Designing a minibinder against an Imm1 family immunity protein from Prauserella

Target sequence: MVALDAWYDHDGPTRVTTAAELDAVLDTVAAMSGPTLVAFNAADDPASAGLLNVGLDAERGVGVVHHAGRGRGYFSLGEASNVDTMLYYYMGSDTEFPPQSEIPVADVRRAAHEYFVNGALPASVIRWQRDERSTV

Starting binder: MAEKIIEYLKELIEKGKWDLLDVSHAQREVFSVEKLSEKDKKEIIDLLNELAEKSDSSIKIALEQLIKNYVKKQ

Predicted structure:
């Protein structure tokens, strides 16, 4: 388990030290209107686990995941039905996610928990595509 | 290397538009280099502050946190 800071509003971070606290953050974000992002980092060493950006759209039952670690960034990779970029909002700021990045919300939540447990890219529960901006 | 990081930050400012994912990428680049000269550290911090100053309130929070964590790590 890695203590996390969760960023989803202007009041500063919510500290996460248990799986139940992680679920409470994810539930809070899921209850917000429309597709919404929360950003996670390790509380004691913000770079150590990489940044995990989690988007949830509870009405559509989907979400997105982005991980920015030491080498390369990654987006979640879902099934290939959506050809458009997707917008998720970080405290109201629009953020574009690439086509095919949406996955079932259950998989988003499992990926967030793997990141919390391991402090690293959650490689075991979801598929990933490369974030191409990290090659420039 | 500091040159790649500095070039990336300058390109973001020149583009005039950035989001949470650009900040995440910037953090990855900034924290990937273990040793930087004091001159390069200052230039990086100055560029990050310029990005933050030009950002909406939401992205500004992310950049200010990045700057705080970078300064603390030094």
């Amino acid at each position: 388990m890695v203590a996390l800071d969760a960023w989803y509003d202007h009041d500063g971070p919510t500290r996460v030290t248990t799986a139940a606290e992680l679920d409470a953050v994810l539930d809070t974000v899921a209850a917000m209107s429309g597709p919404t992002l929360v950003a996670f980092n390790a509380a004691d060493d913000p770079a150590s686990a990489g940044l995990l950006n989690v988007g949830l759209d509870a009405e559509r039952g989907v979400g997105v995941v982005h991980h920015a670690g030491r080498g390369r960034g990654y987006f979640s990779l879902g099934e290939a039905s959506n050809v458009d970029t997707m917008l998720y909002y970080y405290m109201g700021s629009d953020t574009e996610f690439p086509p095919q990045s949406e996955i079932p919300v259950a998989d988003v939540r499992r990926a967030a928990h793997e990141y919390f447990v391991n402090g690293a890219l959650p490689a075991s529960v979801i598929r990933w595509q490369r974030d191409e901006r990290s090659t420039v | 290397m500091a040159e790649k990081i500095i070039e990336y930050l300058k390109e973001l400012i020149e583009k005039g538009k950035w989001d949470l994912l650009d900040v995440s990428h910037a953090q990855r680049e900034v924290f990937s280099v273990e040793k930087l000269s004091e001159k390069d550290k200052k230039e990086i911090i100055d560029l990050l502050n310029e990005l933050a100053e030009k950002s909406d309130s939401s992205i500004k929070i992310a950049l200010e946190q990045l700057i705080k964590n970078y300064v603390k790590k030094q």

The structures here are computed, and every change in binding is a prediction rather than a measurement.

1. What happens when the binder takes F31→V in helix 2 and K54→Q in helix 3? The pair is predicted to boost binding. Valine touches the target's A47 as phenylalanine did, position 54 has no steady partner either way, and the binder's Y70 gains contact with the target's P46. Neither substitution can be credited alone, and both enter the parent sequence.

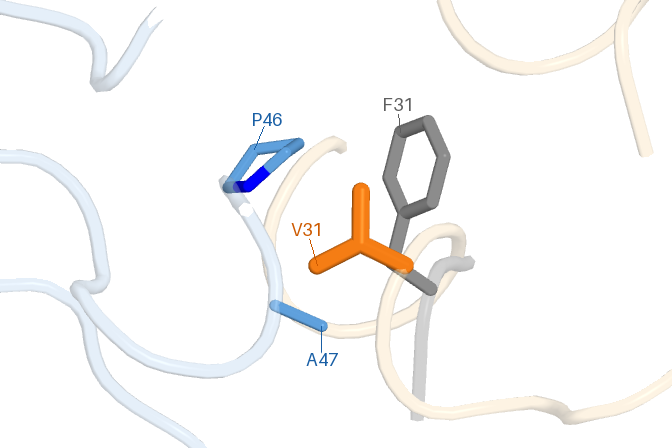
F31→V near the target's P46 and A47, with the old side chain gray, the new one orange and target residues blue. The close-ups each come from a single predicted structure, whose polar contacts are dashed; the text follows the consensus of the predictions, so the two can differ.

2. How does S58→L in helix 4 fare? Predicted binding diminishes sharply. Serine rests against the target's M91 and hydrogen-bonds to its backbone. Leucine keeps touching M91 and reaches the target's H10, but its side chain cannot make that bond and may be too bulky here.

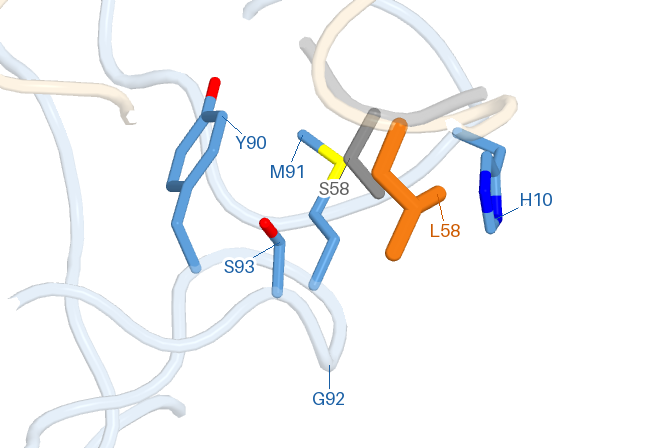
S58→L with the target's H10, Y90 and M91.

3. What about K4→R in helix 1 together with L21→K in helix 2? This mutant is predicted to diminish binding greatly, and no reliable bound structure emerges. K4 had no steady target contact, whereas L21 nestled among the target's N53, H66, F75, T95, F97 and R133. Placing a charge against those aromatic rings is the likelier cause, though the substitutions are not separated.

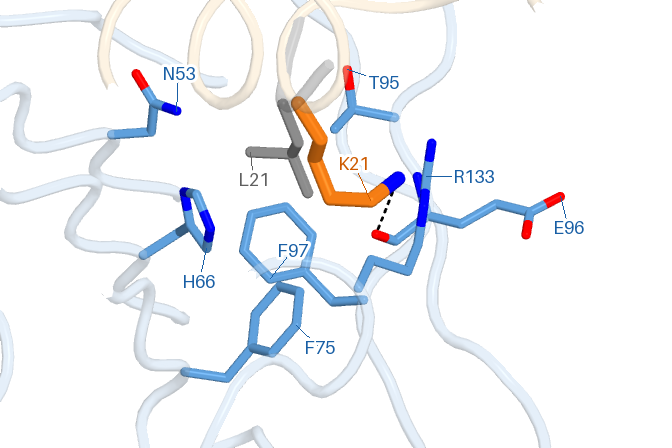
L21→K with the target's H66, F75, F97 and R133.

4. Does combining H25→D in helix 2 with I59→W in helix 4 change anything? It is predicted to diminish binding. H25 lay against the target's R133 and S134; aspartate forms a salt bridge with R133 but sits near the like-charged D131. Tryptophan trades the target's S93 for Y90. The binder's L20 gains the target's L37, but L21 loses F97, and D56 and S58 lose their hydrogen bonds to S93 and M91. Either substitution could be responsible.

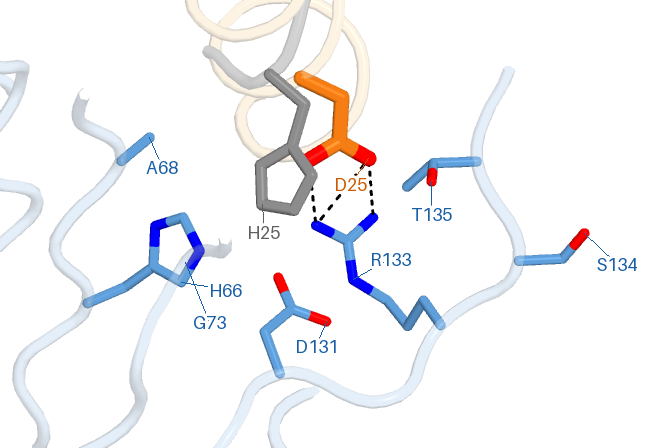
H25→D with the target's D131, R133 and S134.

5. What does S58→R do? Binding is predicted to diminish. Arginine keeps the hydrogen bond to the target's M91 backbone and adds contact with H10, while the binder's R28 ends up near the target's similarly positive R70. Since the bond survives, size is the more plausible problem that arginine shares with leucine.

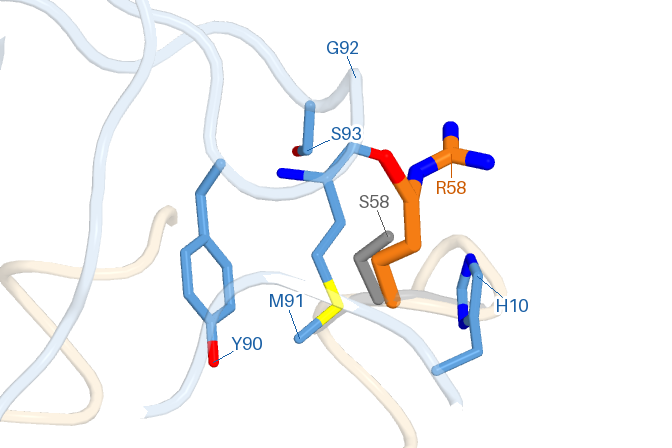
S58→R with the target's H10 and M91.

6. How does the binder respond to L21→F? The substitution diminishes predicted binding. The ring keeps most of leucine's neighbors but loses the target's N53, and the binder's D19 and I59 part from the target's T95 and S93. A nonpolar side chain alone seems insufficient, so shape probably matters too.

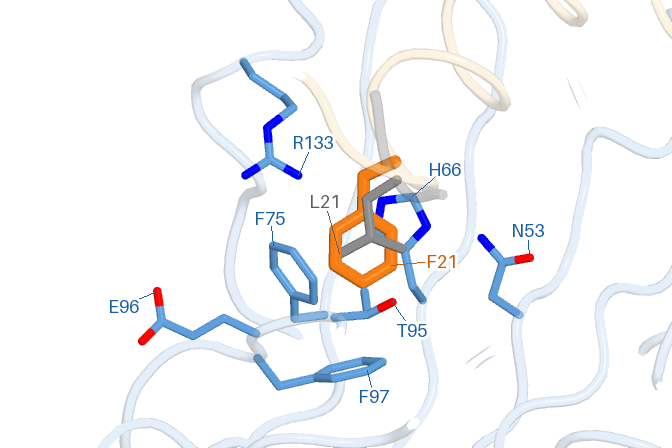
L21→F with the target's N53, H66, F75 and F97.

7. Next door in helix 2, what comes of L20→E? Predicted binding is greatly diminished, and the binder can no longer be placed with confidence. Leucine lay against the target's N53 and Y90. Glutamate would probably have to shed water there without an opposite charge to compensate.

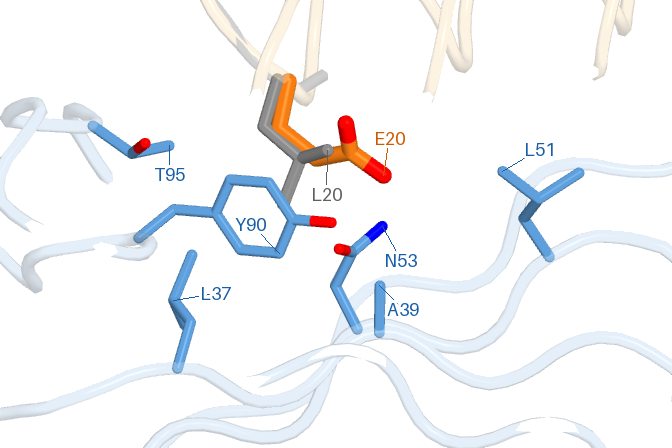
L20→E with the target's L37, A39, N53 and Y90.

8. Suppose L21→G and H25→L are made together? The model predicts much diminished binding and finds no dependable complex. Glycine removes the side chain that met the target's F75 and F97, and it tends to loosen helices. Leucine replaces a polar ring beside the target's R133 and S134. Their separate effects cannot be told apart.

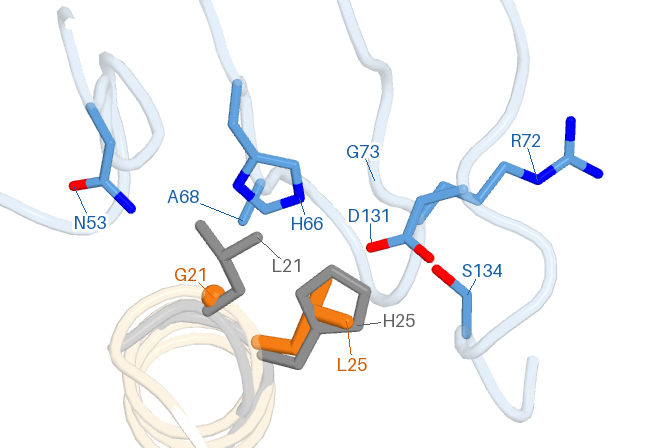
L21→G and H25→L with the target's N53, H66, D131 and S134.

9. What follows from Q65→R in helix 4? It is predicted to boost binding. Both side chains lie against the target's W7, so the contacts alone do not explain the gain. Arginine's flat, positive end often pairs well with a tryptophan ring, which may be the reason. R65 joins the parent sequence.

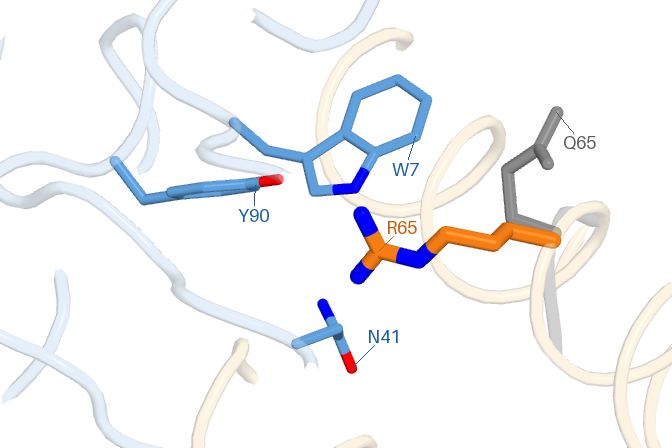
Q65→R with the target's W7, N41 and Y90.

10. Where does L21→Y lead? To greatly diminished predicted binding, with no trustworthy placement on the target. Tyrosine resembles the phenylalanine tried earlier but adds a hydroxyl. The site that leucine occupies by the target's F75 and F97 may suit neither the ring's shape nor that polar tip.

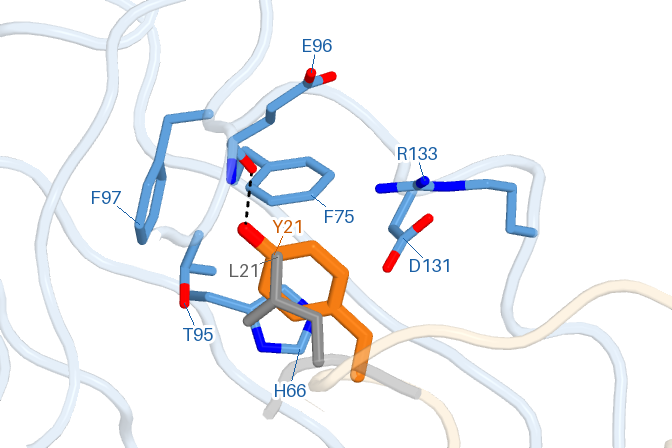
L21→Y with the target's H66, F75, F97 and R133.

11. What is the effect of S57→G in helix 4? This mutant is predicted to diminish binding. Serine only grazed the target's H10, and glycine has no steady contact. Yet the binder's D56 loses its hydrogen bond to the target's S93, and S58 switches its own from the backbone of M91 to that of Y90. Added flexibility may unsettle these neighbors.

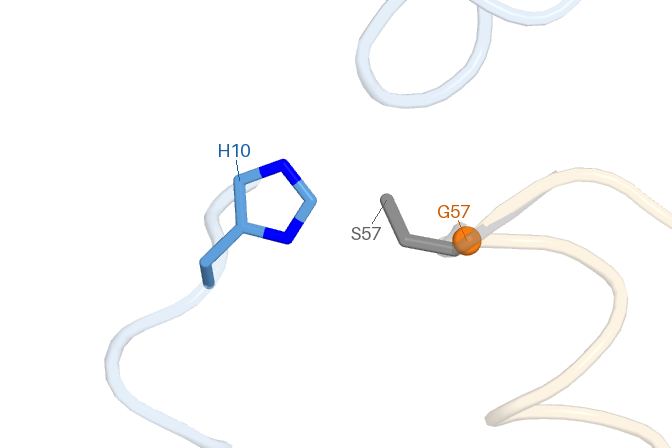
S57→G with the target's H10.

12. How does S58→R fare now that the parent sequence carries R65? Predicted binding diminishes steeply. Arginine still bonds to the target's M91 backbone and also touches H10 and Y90. The binder's L21 gains a backbone hydrogen bond to the target's R133 and R28 meets S134, while Q27 loses its bond to N41. Such distant changes suggest that the binder shifts to accommodate the long side chain.

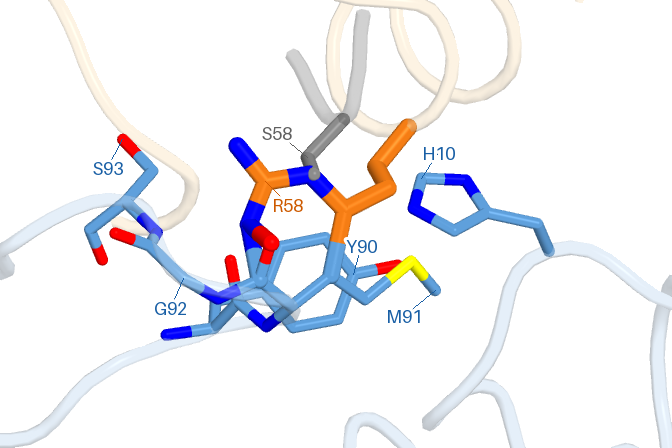
S58→R with the target's H10, Y90 and M91.

13. And S58→L in this same parent sequence? It is predicted to diminish binding severely. Leucine gives up the hydrogen bond and touches the target's Y8, D9, Y90 and M91, while the binder's I59 gains Y90. A wider spread of contacts need not mean a better fit, and this position appears to favor a small residue.

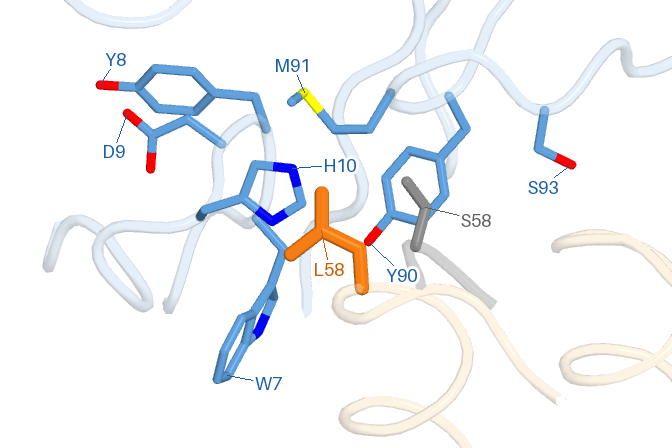
S58→L with the target's Y8, D9, Y90 and M91.

14. What happens with R65→L? Binding is predicted to diminish. Leucine still lies against the target's W7, so again the contacts offer no explanation. Arginine's advantage over both glutamine and leucine is consistent with an attraction between its charge and the aromatic ring.

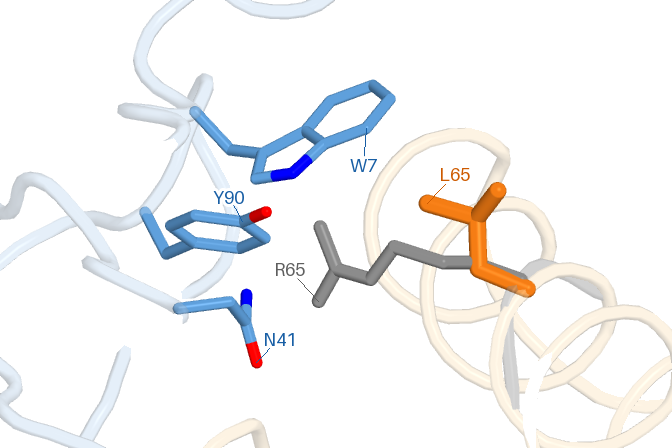
R65→L with the target's W7, N41 and Y90.

15. What do E7→R in helix 1 and Y70→F in helix 4 do together? They greatly diminish predicted binding. E7 had no steady partner, and arginine only brushes the target's V136. Phenylalanine loses tyrosine's contact with the target's P46, and the binder's Q27 loses its hydrogen bond to N41. These modest changes do not clearly explain so large a drop, nor single out either substitution.

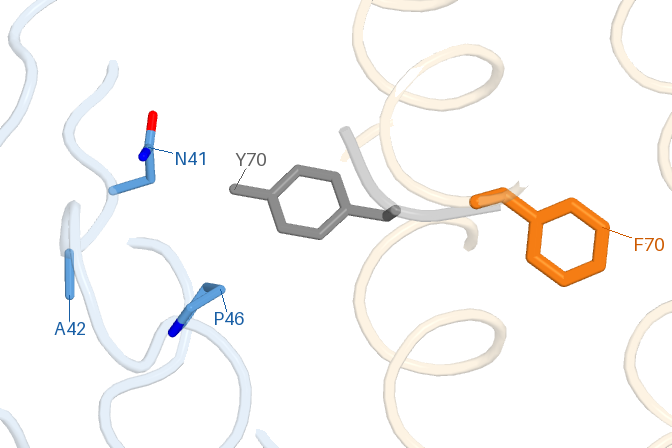
Y70→F with the target's N41, A42 and P46.

16. What does R28→V in helix 2 bring? A large predicted boost in binding. Valine keeps arginine's contacts with the target's A68 and G69 and adds L51. The binder's S24 also settles against L51, and H25 now touches and hydrogen-bonds to the target's H66, although the binder's Q27 and Y70 lose N41 and P46. A compact nonpolar residue probably lets the helix sit closer, while removing a positive charge near the target's R70. V28 enters the parent sequence.

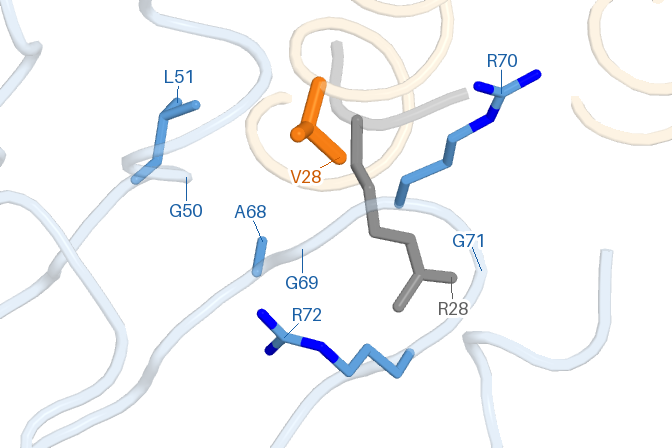
R28→V with the target's L51, A68, G69 and R70.

17. With V28 in place, how does L21→F fare? It is predicted to diminish binding. Phenylalanine again loses the target's N53. The binder's D19 parts from the target's T95, and K17 loses its salt bridge to E96. The ring seems to disturb the adjoining loop, and the parent sequence keeps its leucine.

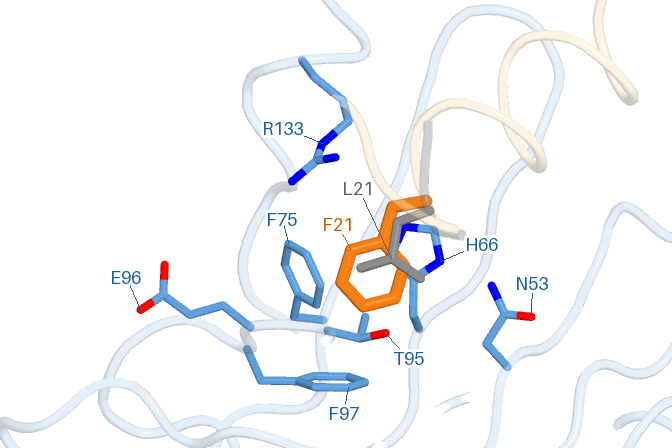
L21→F with the target's N53, T95, E96 and F97.

The best design overall is mutant 16, which carries R28→V, F31→V, K54→Q and Q65→R and is predicted to bind far better than the starting binder.

Final binder: MAEKIIEYLKELIEKGKWDLLDVSHAQVEVVSVEKLSEKDKKEIIDLLNELAEQSDSSIKIALERLIKNYVKKQ

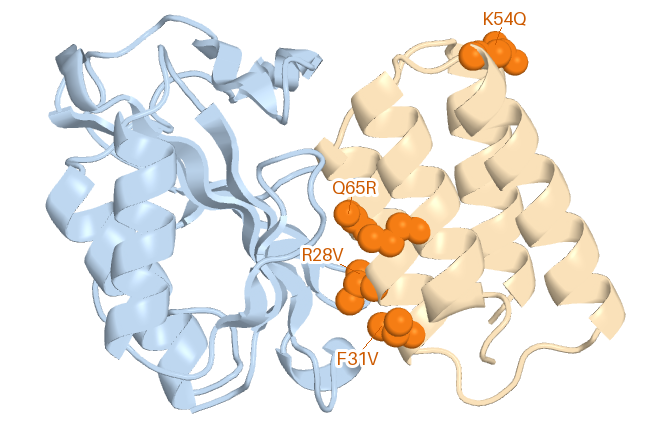
The final complex, with the target pale blue, the binder pale orange and side chains that differ from the start as orange spheres.

What does this target want from a binder? The predictions favor a second helix with compact nonpolar side chains laid across the target's strands: L20 against N53 and Y90, L21 among H66, F75, T95 and F97, and V28 against L51, A68 and G69. The binder's V31 meets P46 and A47, though its benefit is never isolated. Polar contacts surround this core, with the binder's S24 bonding to N53, H25 to H66 and D131, D19 and D22 pairing with R133, and K17 with E96.

Around helix 4, the predictions favor a small serine at 58 bonding to the target's M91 backbone, D56 bonding to S93, and arginine at 65 against W7. They disfavor a charge at 20, aromatic rings at 21, glycine at 57, bulk at 58 and a long positive side chain at 28. Lysine and glycine at 21 also look poor, though each is tried only alongside another substitution.